Student: The target is a response regulator receiver domain-containing protein from Chitinophaga, and the sequence may be one domain of it. Here are the two chains we start from.
Target sequence: MVTWQRKPYNILWVDDDPFFLHWIIPQITTTCFIIQTFEDAPTALAHLKRVHPDIVLTNLVMPHMSGLEMIAAIRCQDPHIPIVVVSNRFQDEERQAAFKAGANSFLSKAGINGEAIMTGIRPYLGQ
Starting binder: MKRITYKDPKGDMTAELYFDEEKGEKRVKFTLRSGTPMPQNIEELIKFARRVNKLYREKKGVSEKFLRYAKAFLGLSKRIFEELGDEEALKIFQ

Folding the sequences together gives this model.
Amino acid sequence: MVTWQRKPYNILWVDDDPFFLHWIIPQITTTCFIIQTFEDAPTALAHLKRVHPDIVLTNLVMPHMSGLEMIAAIRCQDPHIPIVVVSNRFQDEERQAAFKAGANSFLSKAGINGEAIMTGIRPYLGQ
Amino acid sequence: MKRITYKDPKGDMTAELYFDEEKGEKRVKFTLRSGTPMPQNIEELIKFARRVNKLYREKKGVSEKFLRYAKAFLGLSKRIFEELGDEEALKIFQ
Repeated sequence: MVTWQRKPYNILWVDDDPFFLHWIIPQITTTCFIIQTFEDAPTALAHLKRVHPDIVLTNLVMPHMSGLEMIAAIRCQDPHIPIVVVSNRFQDEERQAAFKAGANSFLSKAGINGEAIMTGIRPYLGQ
Repeated sequence: MKRITYKDPKGDMTAELYFDEEKGEKRVKFTLRSGTPMPQNIEELIKFARRVNKLYREKKGVSEKFLRYAKAFLGLSKRIFEELGDEEALKIFQ
């Protein structure tokens, strides 16, 4: 079913694995999203100084700066922007660390598809 | 069921071809060091291989890391299609 399109949501997606990004993003079938990707946290943070996306999606394990460090850095500047972690299978400790750093939600990459991404982020985009 | 394993010469990626008894079909499993989700069946593999090949040839808007993984993925995919005798899928690489 096609819903009436609102203004596009700007999604900033940080994941050091470009193969995952090129695999998952085509599965997100709505025209309501403008998805901009970054393969590292420092570059994403520099971008965030100039633009404010509607939501940030991020992996946790990344070279140079971890997703936890990035989340904390974002929260120093913006306590409200929705942040959803999208990460490989993880233990509760990693999930709790993400929430403590300021993440709003956590999605496992195990078996994930585009529909799961859309469902998981919809609550943070004004539903 | 017996798996056939394929390894990229540079060690960036492995692929397995096997028969999944629960689903009653041939399936694939690609493993990168990060455990990235990848195509799991032949139909998804063909679609993703076609997309990756296009991006690899055009080299527009893609990183060097993508190009490295794409080369490995396409090489392994071709070997899988050759094992399957899938002549239509092999046209991806022409």
What kind of protein is the target, and where does the binder sit?

Tutor: Receiver domains are the signal-receiving modules of bacterial two-component systems. The site here is a greasy, aromatic patch on helices: the target's Pro18, Phe19, Phe20, His22, Trp23 and Pro26. Around it lie loop residues that are mostly polar or charged: Asp16, Asp17, Glu39, Asn88, Lys109 and Ala110. The binder is a 94-residue minibinder that covers the patch with strands 3 and 4 and helices 1 and 2. Every structure and binding outcome we discuss comes from a structure prediction model, not from an experiment.

Student: The first candidate combines P37L, V62Y and F73V. In the starting design, Pro37 on strand 4 packs against the target's Phe20 and Trp23, Val62 in a loop just reaches His22, and Phe73 on helix 2 lies against Phe19. What happens?

Tutor: The candidate is predicted to bind more weakly, so the starting design stays the working design. None of the three new side chains is placed with confidence, so their contacts can't be read. F73V gives up an aromatic ring facing Phe19, which may contribute, but the three swaps can't be separated.

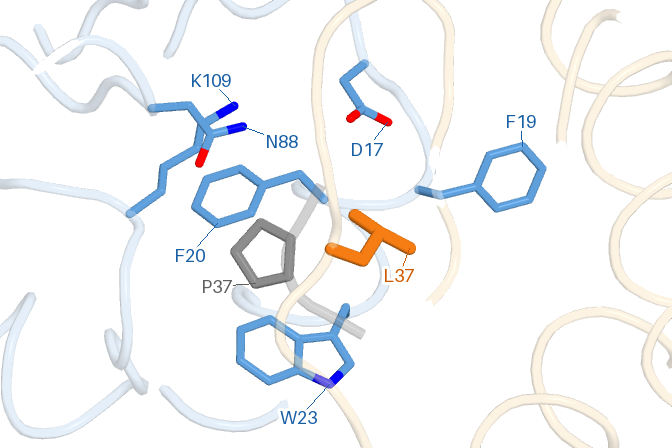
Close-up of P37L, with the old side chain in gray, the new one in orange and the target's Asp17, Phe19, Phe20, Trp23, Asn88 and Lys109 in blue. Each close-up shows one of several predicted models, with close polar atoms joined by dashes; the text goes by what most predictions agree on, which may be fewer bonds.

Student: Next is A72V alone. Ala72 is on helix 2 and has no steady contact with the target. Does a slightly larger side chain there matter?

Tutor: It comes out ahead in the prediction, and A72V is carried forward into the working design. Yet Val72 doesn't touch the target either, and Pro37 loses its packing on the target's Phe20 and Trp23. The contacts don't explain the gain.

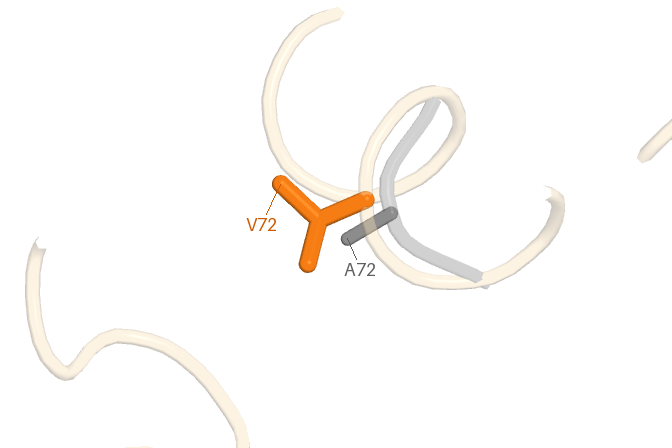
Close-up of A72V, where no target residue is close enough to be drawn.

Student: Now L55H. Leu55 is on helix 1 and packs against the target's His22. Could a histidine do that job?

Tutor: Predicted affinity decreases, and the working design keeps Leu55. His55 still packs on His22, so the contact survives in name. A likely reason is that a polar ring gains less from this packing than a greasy side chain does.

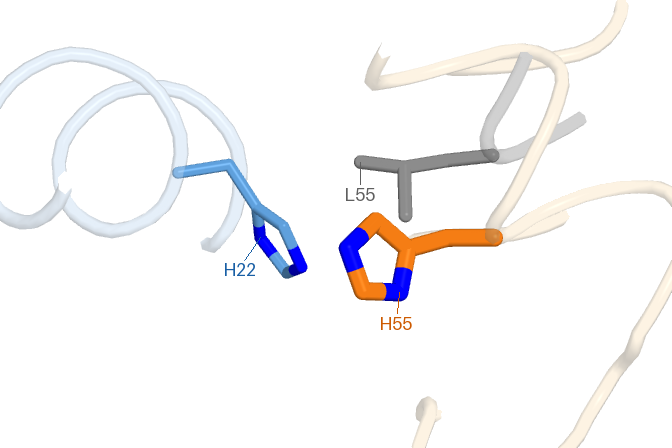
Close-up of L55H beside the target's His22.

Student: What about V62L? Val62 sits in the loop before helix 2 and only grazes the target's His22.

Tutor: Predicted affinity is essentially unchanged, so the swap isn't kept. Leu62 also just grazes His22, while the binder's Leu55 no longer packs there. The extra size seems to buy no new contact at this edge.

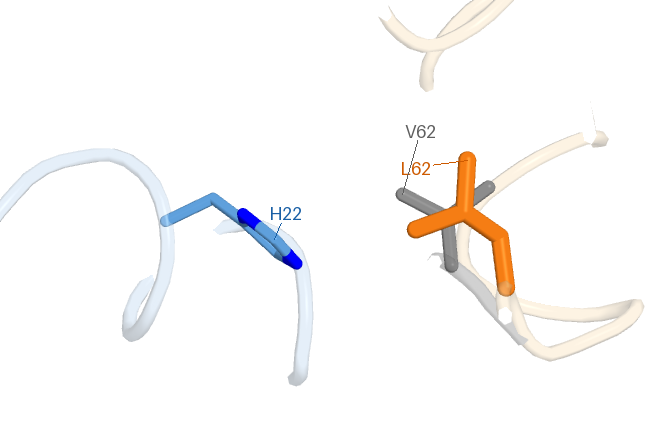
Close-up of V62L beside the target's His22.

Student: The next candidate makes three swaps: R51K, L55P and K65S. On helix 1, the side chain of Arg51 hydrogen-bonds to the backbone of the target's His22 and packs on Pro26, while Leu55 packs on His22. On helix 2, Lys65 forms a salt bridge with Asp16, hydrogen-bonds to that residue's backbone and packs on Pro18.

Tutor: This one is predicted to bind much more weakly, and the working design stands. The new side chains have no reliable placement, so no contacts can be credited to them. Serine has no charge to pair with Asp16, and proline tends to disturb a helix. Either could plausibly hurt, but the blame can't be divided.

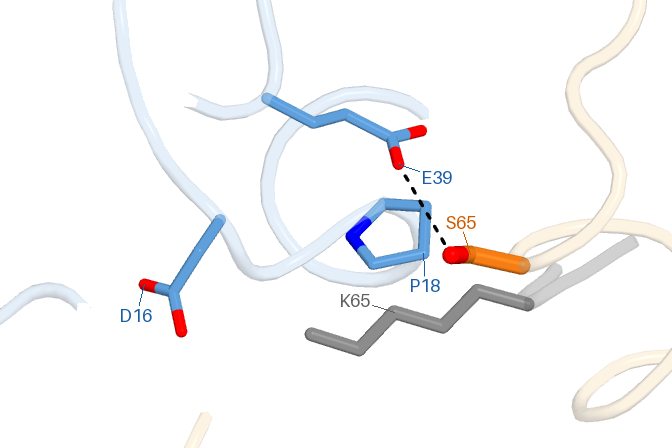
Close-up of K65S, with the target's Asp16, Pro18 and Glu39.

Student: Then M38I, V62I and F66I together. Met38 on strand 4 packs on the target's Phe19, Phe20 and Trp23. Val62 grazes His22, and Phe66 on helix 2 covers Pro18, Phe19 and His22. Is isoleucine greasy enough to stand in?

Tutor: The candidate falls far behind in the prediction and is dropped. Ile38 keeps only Trp23, Ile66 keeps Pro18 and His22, and Ile62 has no steady contact. Elsewhere, Ser63 loses its hydrogen bond to the target's Glu39, and Lys65 its salt bridge with Asp16. Positions 38 and 66 both let go of Phe19, which probably matters, though no single swap can be blamed.

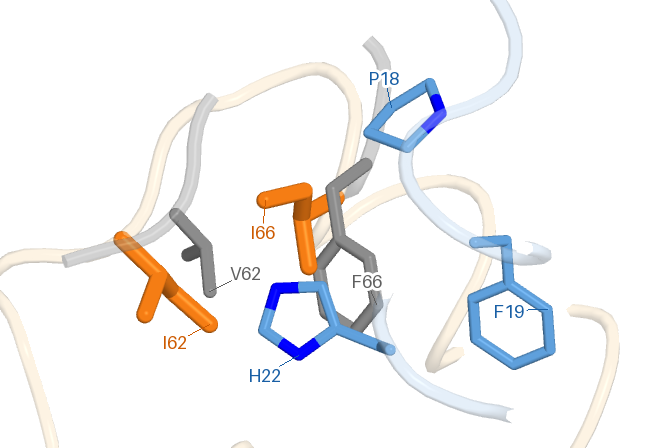
Close-up of F66I and V62I, with the target's Pro18, Phe19 and His22.

Student: L32N puts a polar side chain on strand 3, where Leu32 packs on the target's Phe19. How does that fare?

Tutor: The prediction calls it about even, so Leu32 stays. Asn32 gives up the packing on Phe19 and hydrogen-bonds to the target's Asp17 instead. One interaction may roughly pay for the other.

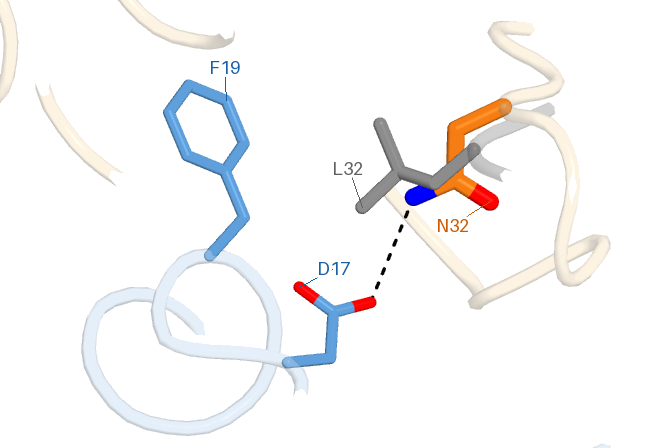
Close-up of L32N, with the target's Asp17 and Phe19.

Student: E88D is a smaller change, on helix 3. Glu88 has no steady contact with the target.

Tutor: No real difference is predicted, and the working design is unchanged. Asp88 doesn't reach the target either. The swap keeps the negative charge and sits away from the interface, which fits the flat result.

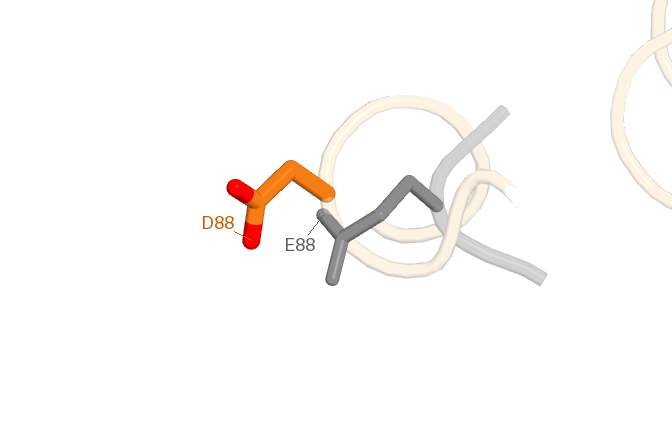
Close-up of E88D, where no target residue is close enough to be drawn.

Student: With R51Y, helix 1 would trade a charge for an aromatic ring. Arg51 hydrogen-bonds to the backbone of the target's His22 and packs on Pro26.

Tutor: Predicted affinity barely moves, so Arg51 remains. Tyr51 hydrogen-bonds to His22, and packs on both His22 and Pro26. Tyrosine is both polar and aromatic, so it can plausibly replace what arginine was doing.

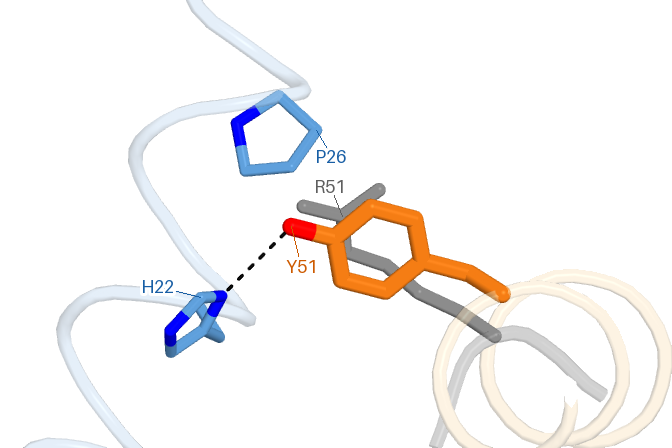
Close-up of R51Y, with the target's His22 and Pro26.

Student: Another triple: T14S, M38L and Y69Q. Thr14 on strand 2 has no steady contact with the target. Met38 packs on Phe19, Phe20 and Trp23, and Tyr69 on helix 2 packs on Phe19.

Tutor: This candidate is predicted to bind much more tightly, and all three swaps join A72V in the working design. Gln69 hydrogen-bonds to the target's Asp17 and to the backbone of Phe19, and packs on Pro18 and Phe19. Leu38 packs on Phe19 and Trp23 but no longer on Phe20. Ser14 still touches nothing, and the binder's Thr36 now packs on Lys109. Gln69's added polar contacts may help, but this candidate alone can't show which swap matters.

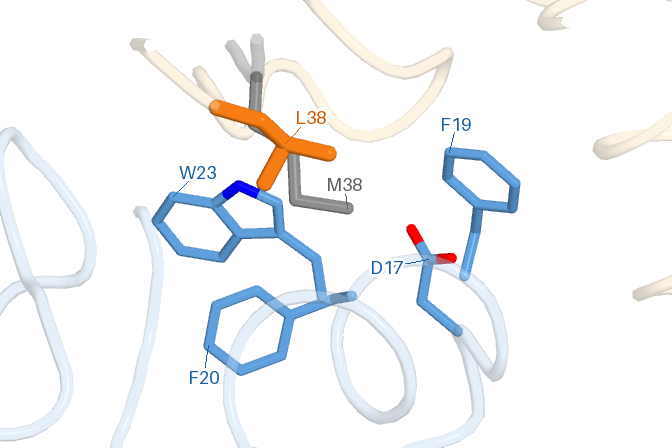
Close-up of M38L, with the target's Asp17, Phe19, Phe20 and Trp23.

Student: Then L38M could help separate them, since it reverses only the strand 4 swap. Leu38 now packs on the target's Phe19 and Trp23.

Tutor: It comes out behind in the prediction, so Leu38 stays. Met38 packs only on Phe19. Glu44 of the binder picks up packing on Trp23, while Thr36 loses Lys109. This suggests M38L supplied part of the earlier gain, perhaps through Leu38's hold on Trp23. The shares of T14S and Y69Q remain unknown.

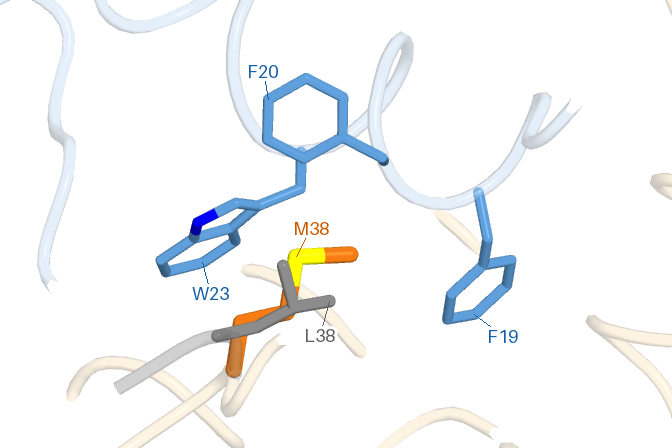
Close-up of L38M, with the target's Phe19, Phe20 and Trp23.

Student: Back on helix 1, L55F offers an aromatic ring to the target's His22, where Leu55 packs now.

Tutor: Predicted affinity decreases sharply, and Leu55 is kept. Phe55 still packs on His22, and Glu44 gains packing on the target's Trp23, so the listed contacts don't explain the loss. The larger ring may simply be too bulky for this spot.

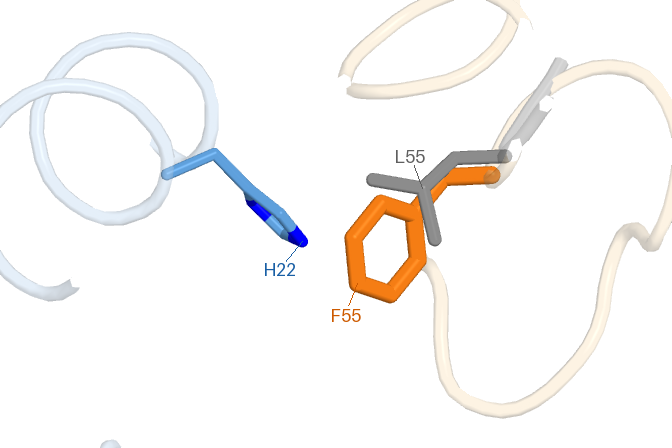
Close-up of L55F beside the target's His22.

Student: The next candidate joins L32V, F48V and R51W. Leu32 now packs on the target's Phe20. Phe48 on helix 1 packs on Phe19, His22 and Trp23, and Arg51 packs on Pro26.

Tutor: It is predicted to bind far more weakly, and the working design holds. The three replacements aren't placed confidently, so what they touch is unclear. F48V removes a large ring that had spanned three target residues, a plausible cost, but the other two swaps could share the blame.

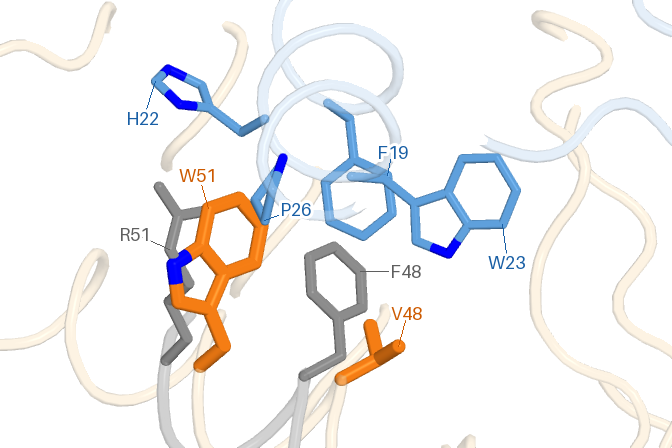
Close-up of F48V and R51W, with the target's Phe19, His22, Trp23 and Pro26.

Student: Q40M is next. Gln40 on strand 4 only skims the target's Trp23.

Tutor: The swap is predicted to bind more tightly, and Q40M is carried forward with the four earlier changes. Met40 now packs properly on Trp23. A greasy side chain probably suits that aromatic surface better than a polar one.

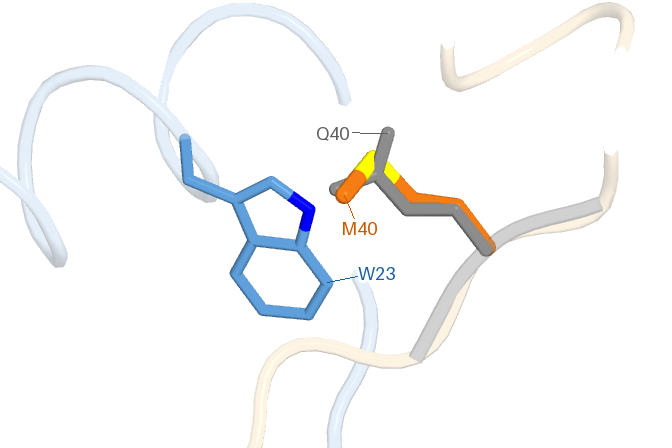
Close-up of Q40M beside the target's Trp23.

Student: F48M tests the middle of helix 1 alone. Phe48 packs on the target's Phe19, His22 and Trp23. Does the ring matter?

Tutor: Predicted affinity holds steady, so there is no reason to replace Phe48. Met48 packs on Phe19 and Trp23 but loses His22. Methionine is also large and greasy, which may be enough here.

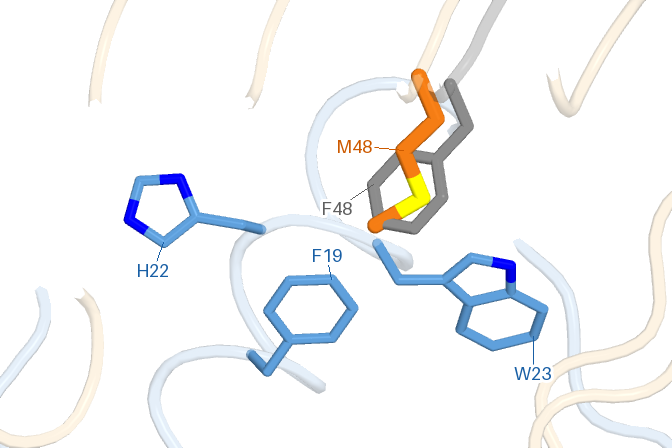
Close-up of F48M, with the target's Phe19, His22 and Trp23.

Student: And L32M, on strand 3? Leu32 packs on the target's Phe20.

Tutor: Again the prediction shows no clear change, and Leu32 stays. Met32 packs on Phe19 instead of Phe20, and the binder's Gln69 adds packing on Pro18. Trading one phenylalanine for the other seems to come out even.

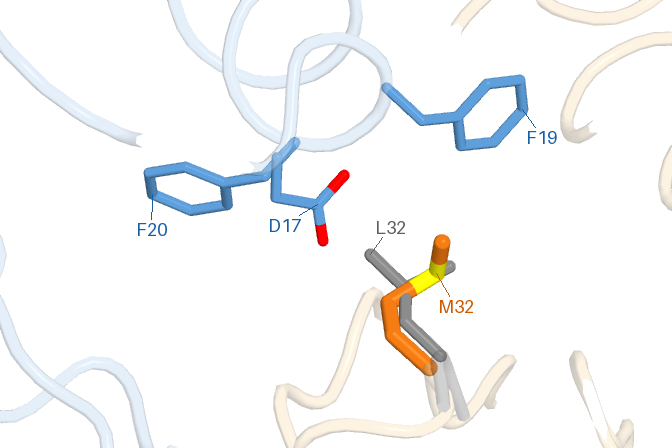
Close-up of L32M, with the target's Asp17, Phe19 and Phe20.

Student: Now L38Y, F48M and F66E together. Leu38 packs on the target's Phe19 and Trp23, Phe48 on Phe19, His22 and Trp23, and Phe66 on Pro18, Phe19 and His22.

Tutor: The candidate lands far behind in the prediction and is set aside. Tyr38 hydrogen-bonds to Asp17 and packs on Phe19, Phe20 and Trp23, while Met48 keeps all three of its partners. Glu66 packs on Pro18 and hydrogen-bonds to His22, but loses Phe19 and sits near the target's Glu39, a like charge. Around them, Phe30 and Leu32 gain Phe19, and the backbone of Pro39 hydrogen-bonds to Trp23. Leu32 and Thr36 lose Phe20, and Ser34 loses its backbone hydrogen bond to Asn88. F48M alone was neutral, so suspicion falls on the other two swaps or on the combination. The repulsion near Glu39 is a likely contributor.

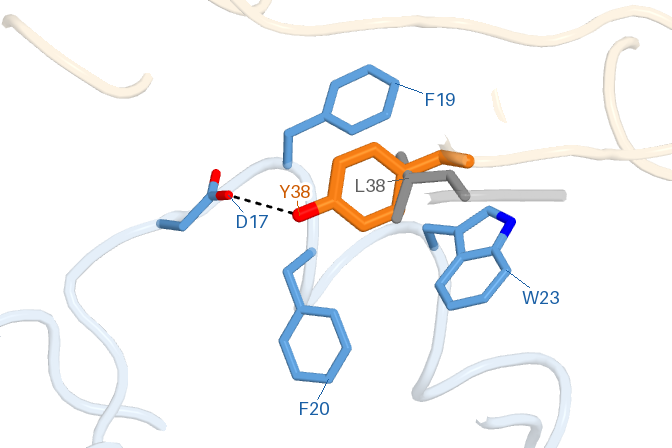
Close-up of L38Y, with the target's Asp17, Phe19, Phe20 and Trp23.

Student: V52I adds a little bulk on helix 1, where Val52 packs on the target's Phe19.

Tutor: Its predicted affinity matches the working design's, so Val52 stays. Ile52 packs on Phe19 just as valine did. The two side chains are close in size and equally greasy, which fits the result.

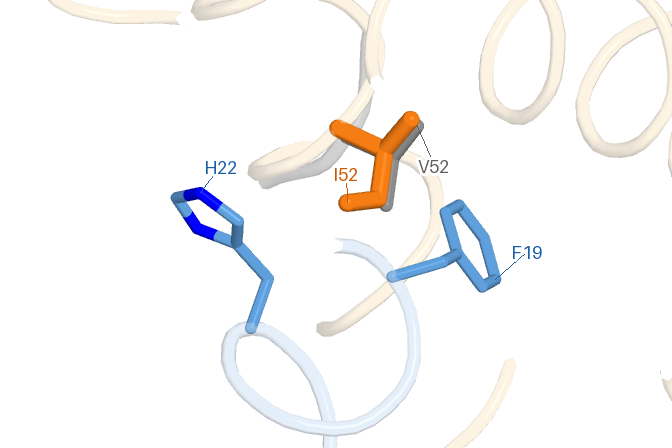
Close-up of V52I, with the target's Phe19 and His22.

Student: What about L55I, which keeps a greasy side chain of the same size facing the target's His22?

Tutor: The prediction sees no meaningful difference, and Leu55 is retained. Ile55 only brushes His22, so the contact thins without a visible penalty. Similar size and greasiness may be what counts.

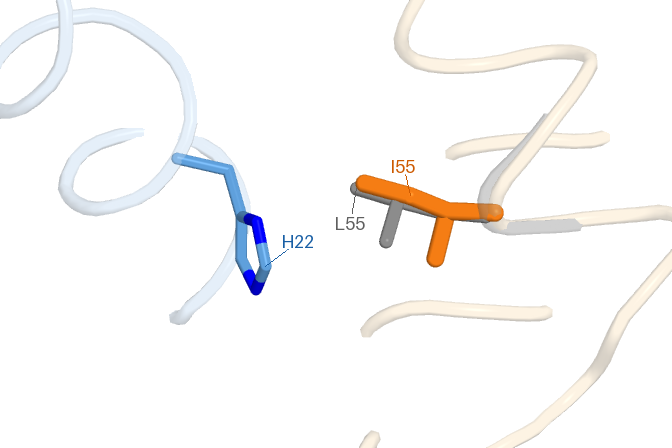
Close-up of L55I beside the target's His22.

Student: So which design is the overall best once every candidate has been compared?

Tutor: It is the working design that carries A72V, T14S, M38L, Y69Q and Q40M. It is predicted to bind much more tightly than the starting design, and its modelled interface is confident. Whether it really binds is unknown.
Final binder: MKRITYKDPKGDMSAELYFDEEKGEKRVKFTLRSGTPLPMNIEELIKFARRVNKLYREKKGVSEKFLRQAKVFLGLSKRIFEELGDEEALKIFQ

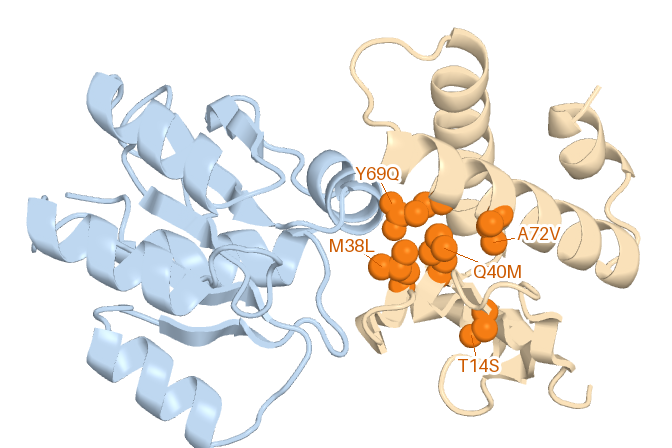
The whole final complex, with the target in pale blue, the binder in pale orange and the side chains that differ from the start as orange spheres.

Student: What does this target want from a binder?

Tutor: The predictions favor a greasy surface over the target's Phe19, His22 and Trp23, with polar or charged side chains placed to meet its rim. On strand 4, they favor leucine over methionine at 38 and methionine over glutamine at 40, both packing on Trp23. On helix 1, position 55 wants a mid-sized greasy side chain: leucine and isoleucine score alike, while histidine loses and phenylalanine loses badly. Position 48 accepts phenylalanine or methionine.

On helix 2, Phe66 looks worth keeping, since isoleucine and glutamate appear only in candidates that fall far behind, though always alongside other swaps. Lys65 pairs with the target's Asp16, and its one replacement, serine, also came in a badly losing group. Gln69 reaches Asp17 and the backbone of Phe19, but its own share of the gain was never isolated.

Other positions are forgiving: 32 takes leucine, asparagine or methionine, 51 takes arginine or tyrosine, and 52 takes valine or isoleucine. The A72V gain is a reminder that a residue can matter in the prediction without touching the target.

What to avoid, with the doubt that grouped swaps leave, is negative charge near the target's Glu39, loss of the positive charge facing Asp16, and proline within helix 1. More firmly, the predictions disfavor a bulky ring or a polar side chain at position 55.